The target is the probable thymidylate kinase of Methanococcus aeolicus: MNKFIVFEGIDGSGKTTQAKLLADYLNGIYTCEPTNGEIGQLIRKVLGGKNCEKESLALLFAGDRVEHIKEIEHKLIENMVICDRYVYSSMVYQSIQGIDIDFIASINRFAKIPDVLIYLDVSIEESLKRMGDRDSKEIFENKEILQKVNKKYMNIINERLFEPKNGYILINTDNKTVEEVHKEIIKKLMDKKIIL

The starting design is an 84-residue minibinder: QKPEVNFNVTMWGPDEDTEIIREALRILRRPGLSREEKRAELIALFERFGIDAEAEADALIDAYERNDGDAFGDTIAAILMKLR

The site on the target includes a pocket lined by Phe61, Tyr93 and Gln94, a polar patch around Asp11, Lys15 and Thr16, and a basic stretch from Arg44 to Lys50. The binder reaches the pocket with the end of helix 1 and the following loop, meets the polar patch with helix 2, and lays helix 5 along the basic stretch. All structures and binding outcomes here are computed rather than measured. Each step is compared with the reference, the best design so far.

The first step changes binder Phe7, a helix 1 residue with no stable target contact, to Asp. The predicted verdict is an impaired binder. Asp7 finds no partner either, while binder Trp12 loses target Leu47 and binder Arg26 loses its hydrogen bond to target Met131. Local contacts do not explain the result, though aspartate's low helix propensity may contribute.

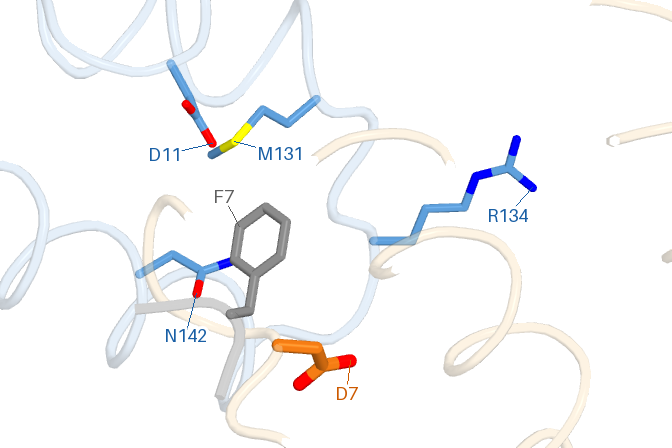
Phe7 to Asp, with the old side chain gray, the new one orange, and target Asp11, Met131, Arg134 and Asn142 blue. Only one of the repeated predictions is pictured each time, with dashes for its possible hydrogen bonds; the discussion ignores those that don't recur across predictions.

The next step changes binder Met11 to Gln, Asp70 to Glu, Gly73 to Asp and Asp74 to Trp. Met11 rests on target Tyr93, Asp70 hydrogen-bonds to the target Asn51 backbone, Gly73 skims the basic stretch, and Asp74 pairs with target Lys45 and Lys50. Predicted binding is greatly reduced. Gln11 gains hydrogen bonds to target Ser90 and Gln94, and Asp73 presses on target Gly48 and Gly49, but the polar links from positions 70 and 74 vanish. Poorer seating of helix 5 is plausible, although no substitution is isolated.

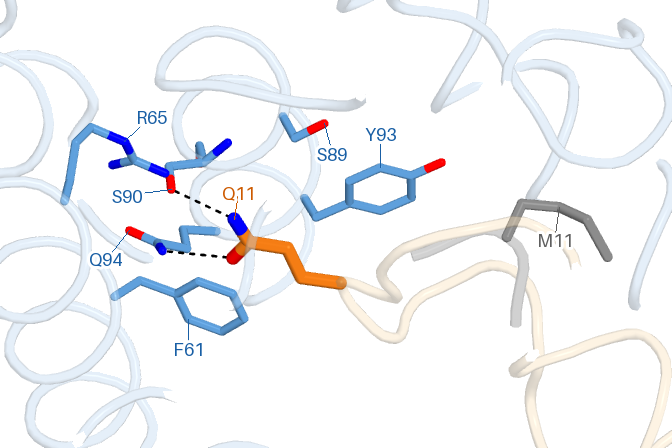
Met11 to Gln, with the old binder overlaid on the new pose, near target Phe61, Ser90, Tyr93 and Gln94.

Binder Met11 to Glu is then combined with Arg22 to Val, Arg26 to His and Met81 to Tyr. The methionines touch target Tyr93 and Gln41 respectively, both arginines contact target Met131, and Arg22 pairs with target Asp11. These substitutions render the binder far less potent in prediction. No reliable bound arrangement emerges, so new contacts cannot be assigned. Losing a salt bridge and placing a charge beside an aromatic pocket could both be costly.

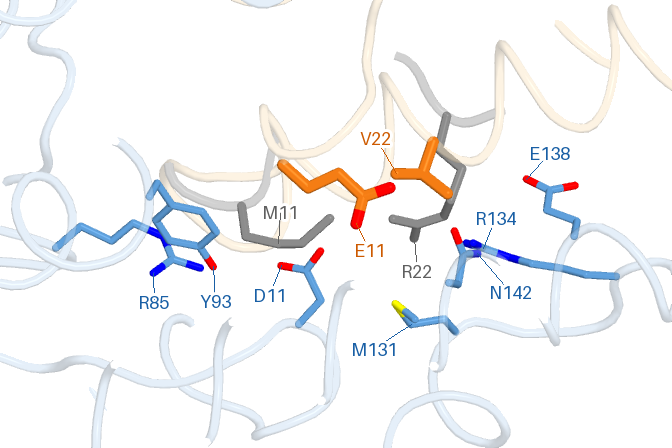
Met11 to Glu and Arg22 to Val, with target Asp11, Tyr93 and Met131.

Binder Gly73, lying lightly against the basic stretch, next becomes Gln. The computed verdict is a severely impaired binder. Gln73 contacts target Gly48 through Lys50 and hydrogen-bonds to the Gly49 backbone, but binder Gly69 loses its backbone bond to target Lys50, and binder Arg22 its salt bridge. Glycine probably permits a close approach that a side chain obstructs.

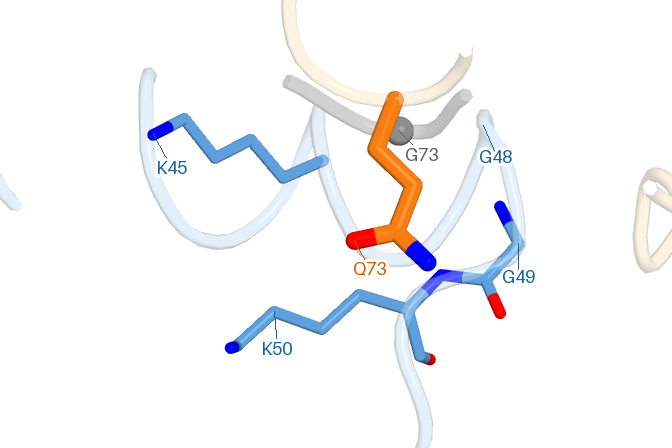
Gly73 to Gln, with target Lys45, Gly48, Gly49 and Lys50.

Binder Trp12 to Thr alters the loop residue that sits against target Leu47, Leu57, Phe61, Tyr93, Gln94 and Gln97. Modelled binding is reduced. Thr12 retains only Phe61 and Tyr93 as partners, suggesting that it is too small to fill the pocket.

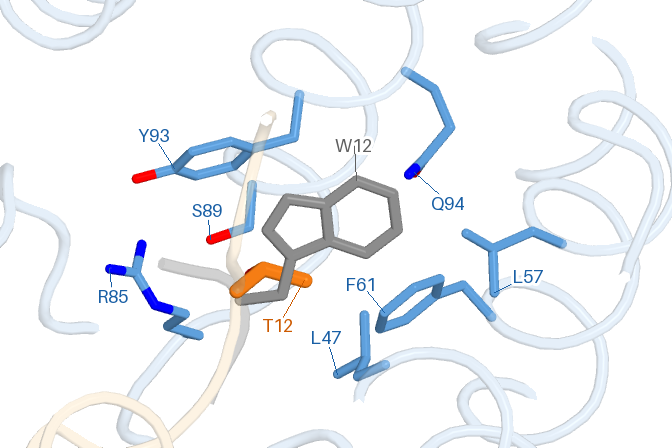
Trp12 to Thr, with target Leu47, Leu57, Phe61, Tyr93 and Gln94.

The binder's terminal Arg84, which leans on target Asn36, is changed to Leu. This is predicted to make the binder less potent. Leu84 keeps that contact, while binder Asp70 loses its bond to target Asn51. The local packing offers no clear explanation.

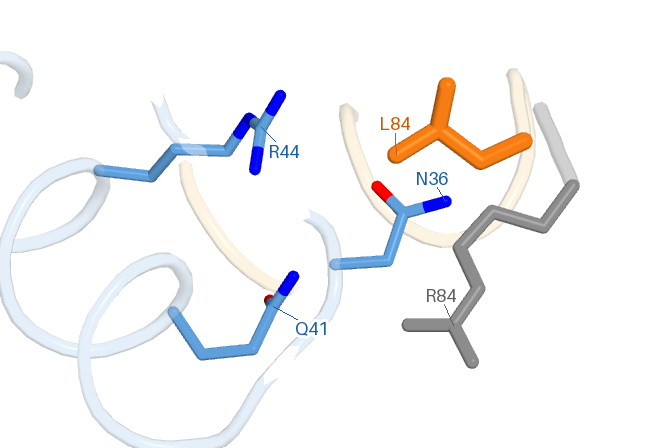
Arg84 to Leu, with target Asn36, Gln41 and Arg44.

Binder Asn8 to Phe comes together with Pro14 to Asp. Asn8 grazes target Asn142 and Ile145, and Pro14 rests on target Cys32. The predicted verdict is a greatly impaired binder. Phe8 meets target Gln97, Asp14 lies against target Thr16, and binder Glu16 loses its salt bridge to target Lys20. Proline may hold the loop in shape, but the substitutions cannot be judged separately.

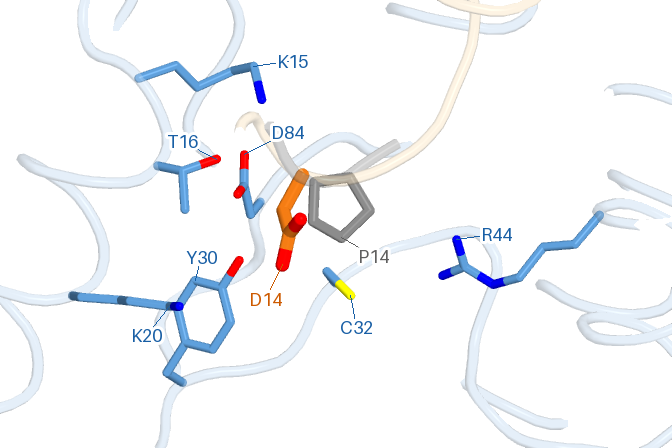
Pro14 to Asp, with target Thr16, Lys20 and Cys32.

Still on the starting design, binder Phe72, which brushes target Gly48 from helix 5, becomes His. Predicted binding is improved, and this variant becomes the reference. His72 hydrogen-bonds to the Gly48 backbone, which phenylalanine's ring cannot do and which may account for the gain here.

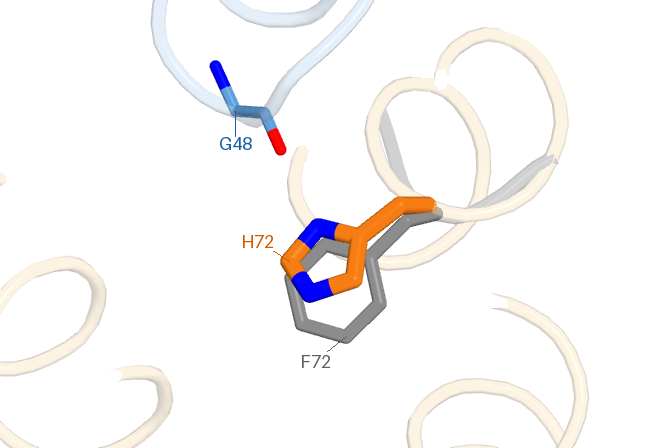
Phe72 to His, with target Gly48.

Binder Asn6, in helix 1 and without a consistent target partner, is changed to Ile. The binder is expected to be neither more nor less potent, so the reference stands. Ile6 also makes no lasting contact, which fits the lack of effect.

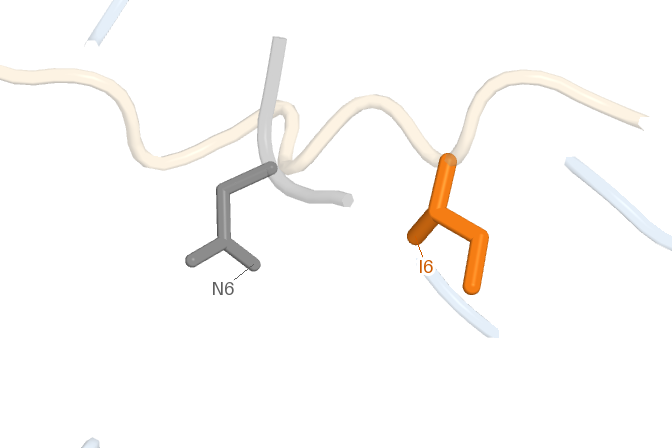
Asn6 to Ile, with the old binder overlaid on the new pose and no target residue near enough to draw.

The following step combines binder Val5 to Ile, Asn6 to Ile, Trp12 to Phe and Met81 to Gln. Val5 and Asn6 lack stable contacts, Trp12 occupies the pocket, and Met81 touches target Gln41. The computed verdict is an improved binder, and all four substitutions enter the reference. Phe12 keeps the pocket contacts and adds target Ser89 and Ser90, while Gln81 hydrogen-bonds to target Gln41. Ile5 only grazes target Gly48, and Ile6 stays free. A better ring fit or the new hydrogen bond could be responsible, but neither is tested alone.

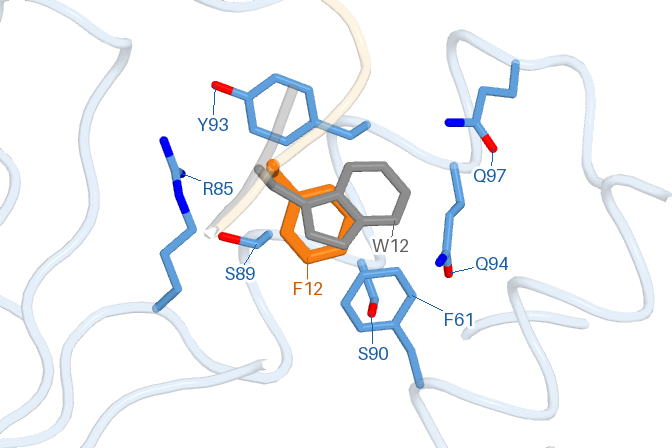
Trp12 to Phe, with target Phe61, Ser89, Ser90, Tyr93 and Gln94.

Binder Thr10 to His is then paired with Asp17 to Glu. The Thr10 backbone hydrogen-bonds to target Gln97, and Asp17 forms a salt bridge with target Arg44. Modelled binding is improved, and both are carried forward. His10 hydrogen-bonds to target Asp11 and Asn142 and nestles against Tyr93, Ile145 and Leu146. Glu17 keeps the salt bridge and adds packing. Binder Phe7 now reaches target Tyr93, Ile96 and Gln97, while binder Phe12 moves to target Arg44 and Leu47. Helix 1 appears to reseat around the histidine, although the credit belongs to the pair.

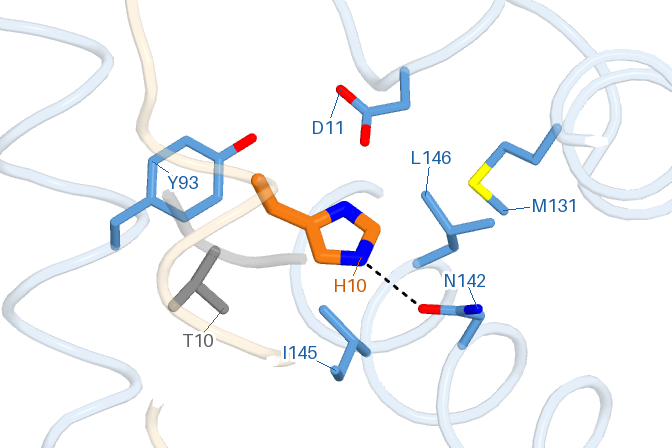
Thr10 to His, with the old binder overlaid on the new pose, near target Asp11, Tyr93, Asn142 and Ile145.

Next, binder Ile6 goes to Asn, His10 to Thr, Glu17 to Asp and His72 to Phe. Ile6 lightly touches the target around Asn142, and the others hold the contacts described above. These changes render the binder far less potent in prediction. Thr10 returns to target Gln97, the histidines' hydrogen bonds disappear, and binder Phe7 loses its new packing, though Asp17 keeps the salt bridge. Undoing the helix 1 arrangement is a likely contributor.

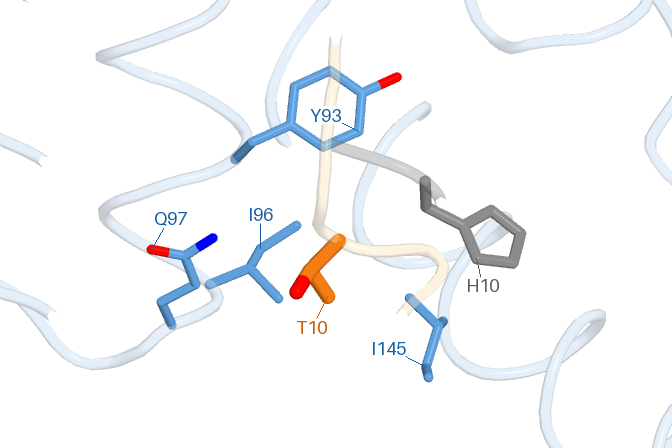
His10 to Thr, with the old binder overlaid on the new pose, near target Tyr93, Ile96, Gln97 and Ile145.

Binder Phe12 to Trp is tried with Gly73 to Phe. Phe12 rests on target Arg44 and Leu47, and Gly73 still skims the basic stretch. The predicted verdict is a severely impaired binder. Trp12 preserves the old contacts, while Phe73 pushes against target Lys45 and Gly48 through Lys50, and binder Gly69 and Asp70 lose their hydrogen bonds. The resemblance to Gly73 to Gln suggests crowding at position 73.

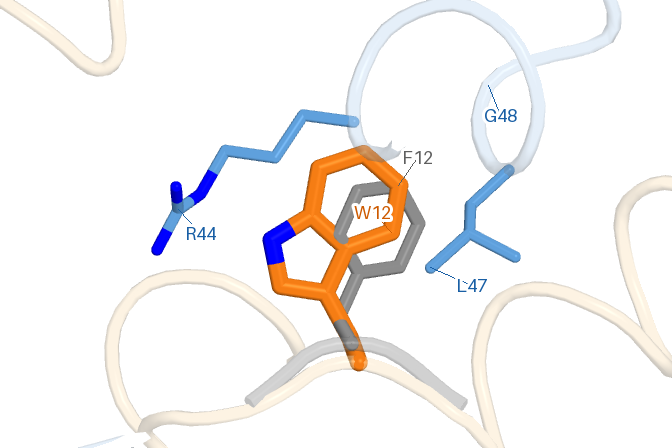
Phe12 to Trp, with target Arg44, Leu47 and Gly48.

Binder His72, bonded to the target Gly48 backbone, now becomes Phe on its own. Computed binding is essentially unchanged, and the reference keeps His72. The hydrogen bond goes, but binder Ile6 meets target Glu141 and binder Asp74 pairs with target Lys50. These gains may compensate, or the bond may matter less than it did in the earlier design.

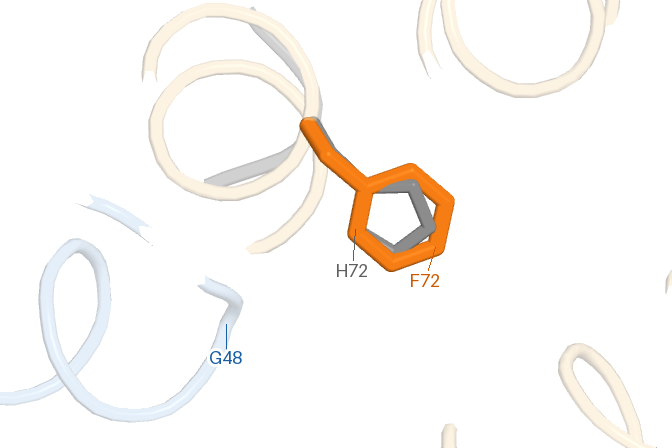
His72 to Phe, with target Gly48.

Binder His10 to Glu is combined with Gly69 to Ala. His10 bridges target Asp11 and Asn142, and Gly69 bonds backbone to backbone with target Lys50. The pair is predicted to render the binder much less potent. Glu10 touches target Tyr93 and Ile96 without the hydrogen bonds, Ala69 loses the backbone bond, and binder Phe7 loses packing. Repulsion from target Asp11 and the loss of glycine's backbone freedom are both plausible causes.

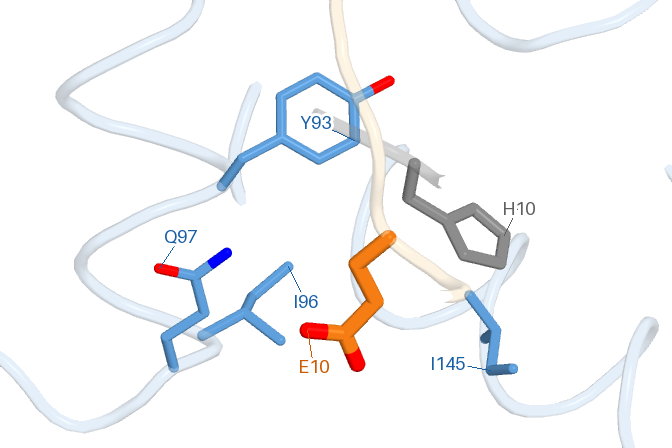
His10 to Glu, with the old binder overlaid on the new pose, near target Tyr93, Ile96, Gln97 and Ile145.

The best design overall carries Ile5, Ile6, His10, Phe12, Glu17, His72 and Gln81: QKPEIIFNVHMFGPDEETEIIREALRILRRPGLSREEKRAELIALFERFGIDAEAEADALIDAYERNDGDAHGDTIAAILQKLR

It is predicted to bind far better than the starting design, with a confidently modelled interface.

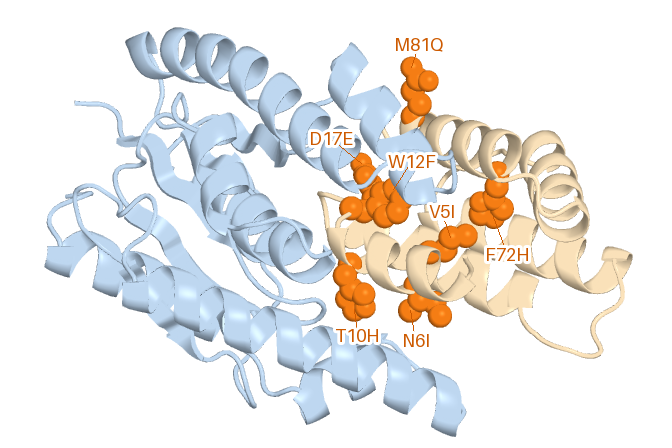
The final complex, with the target pale blue, the binder pale orange and side chains that differ from the start as orange spheres.

The predictions favor a binder with His10 between target Asp11 and Asn142, Phe7 and Met11 against target Tyr93, and an aromatic ring at position 12, followed by a loop that retains Pro14. On helix 2 they favor complementary charges, with binder Asp15, Glu16, Glu17 and Arg22 facing target Lys15, Lys20, Arg44 and Asp11 respectively. Helix 5 does best close to the basic stretch, keeping Gly69, Gly73 and Asp74, while position 72 accepts His or Phe in the final setting. The clearest things to avoid are a bulky residue at 73, a small one at 12, Asp at 7 and Leu at 84. Acidic residues at 10, 11 or 14 also fare poorly, though each is seen only alongside other substitutions.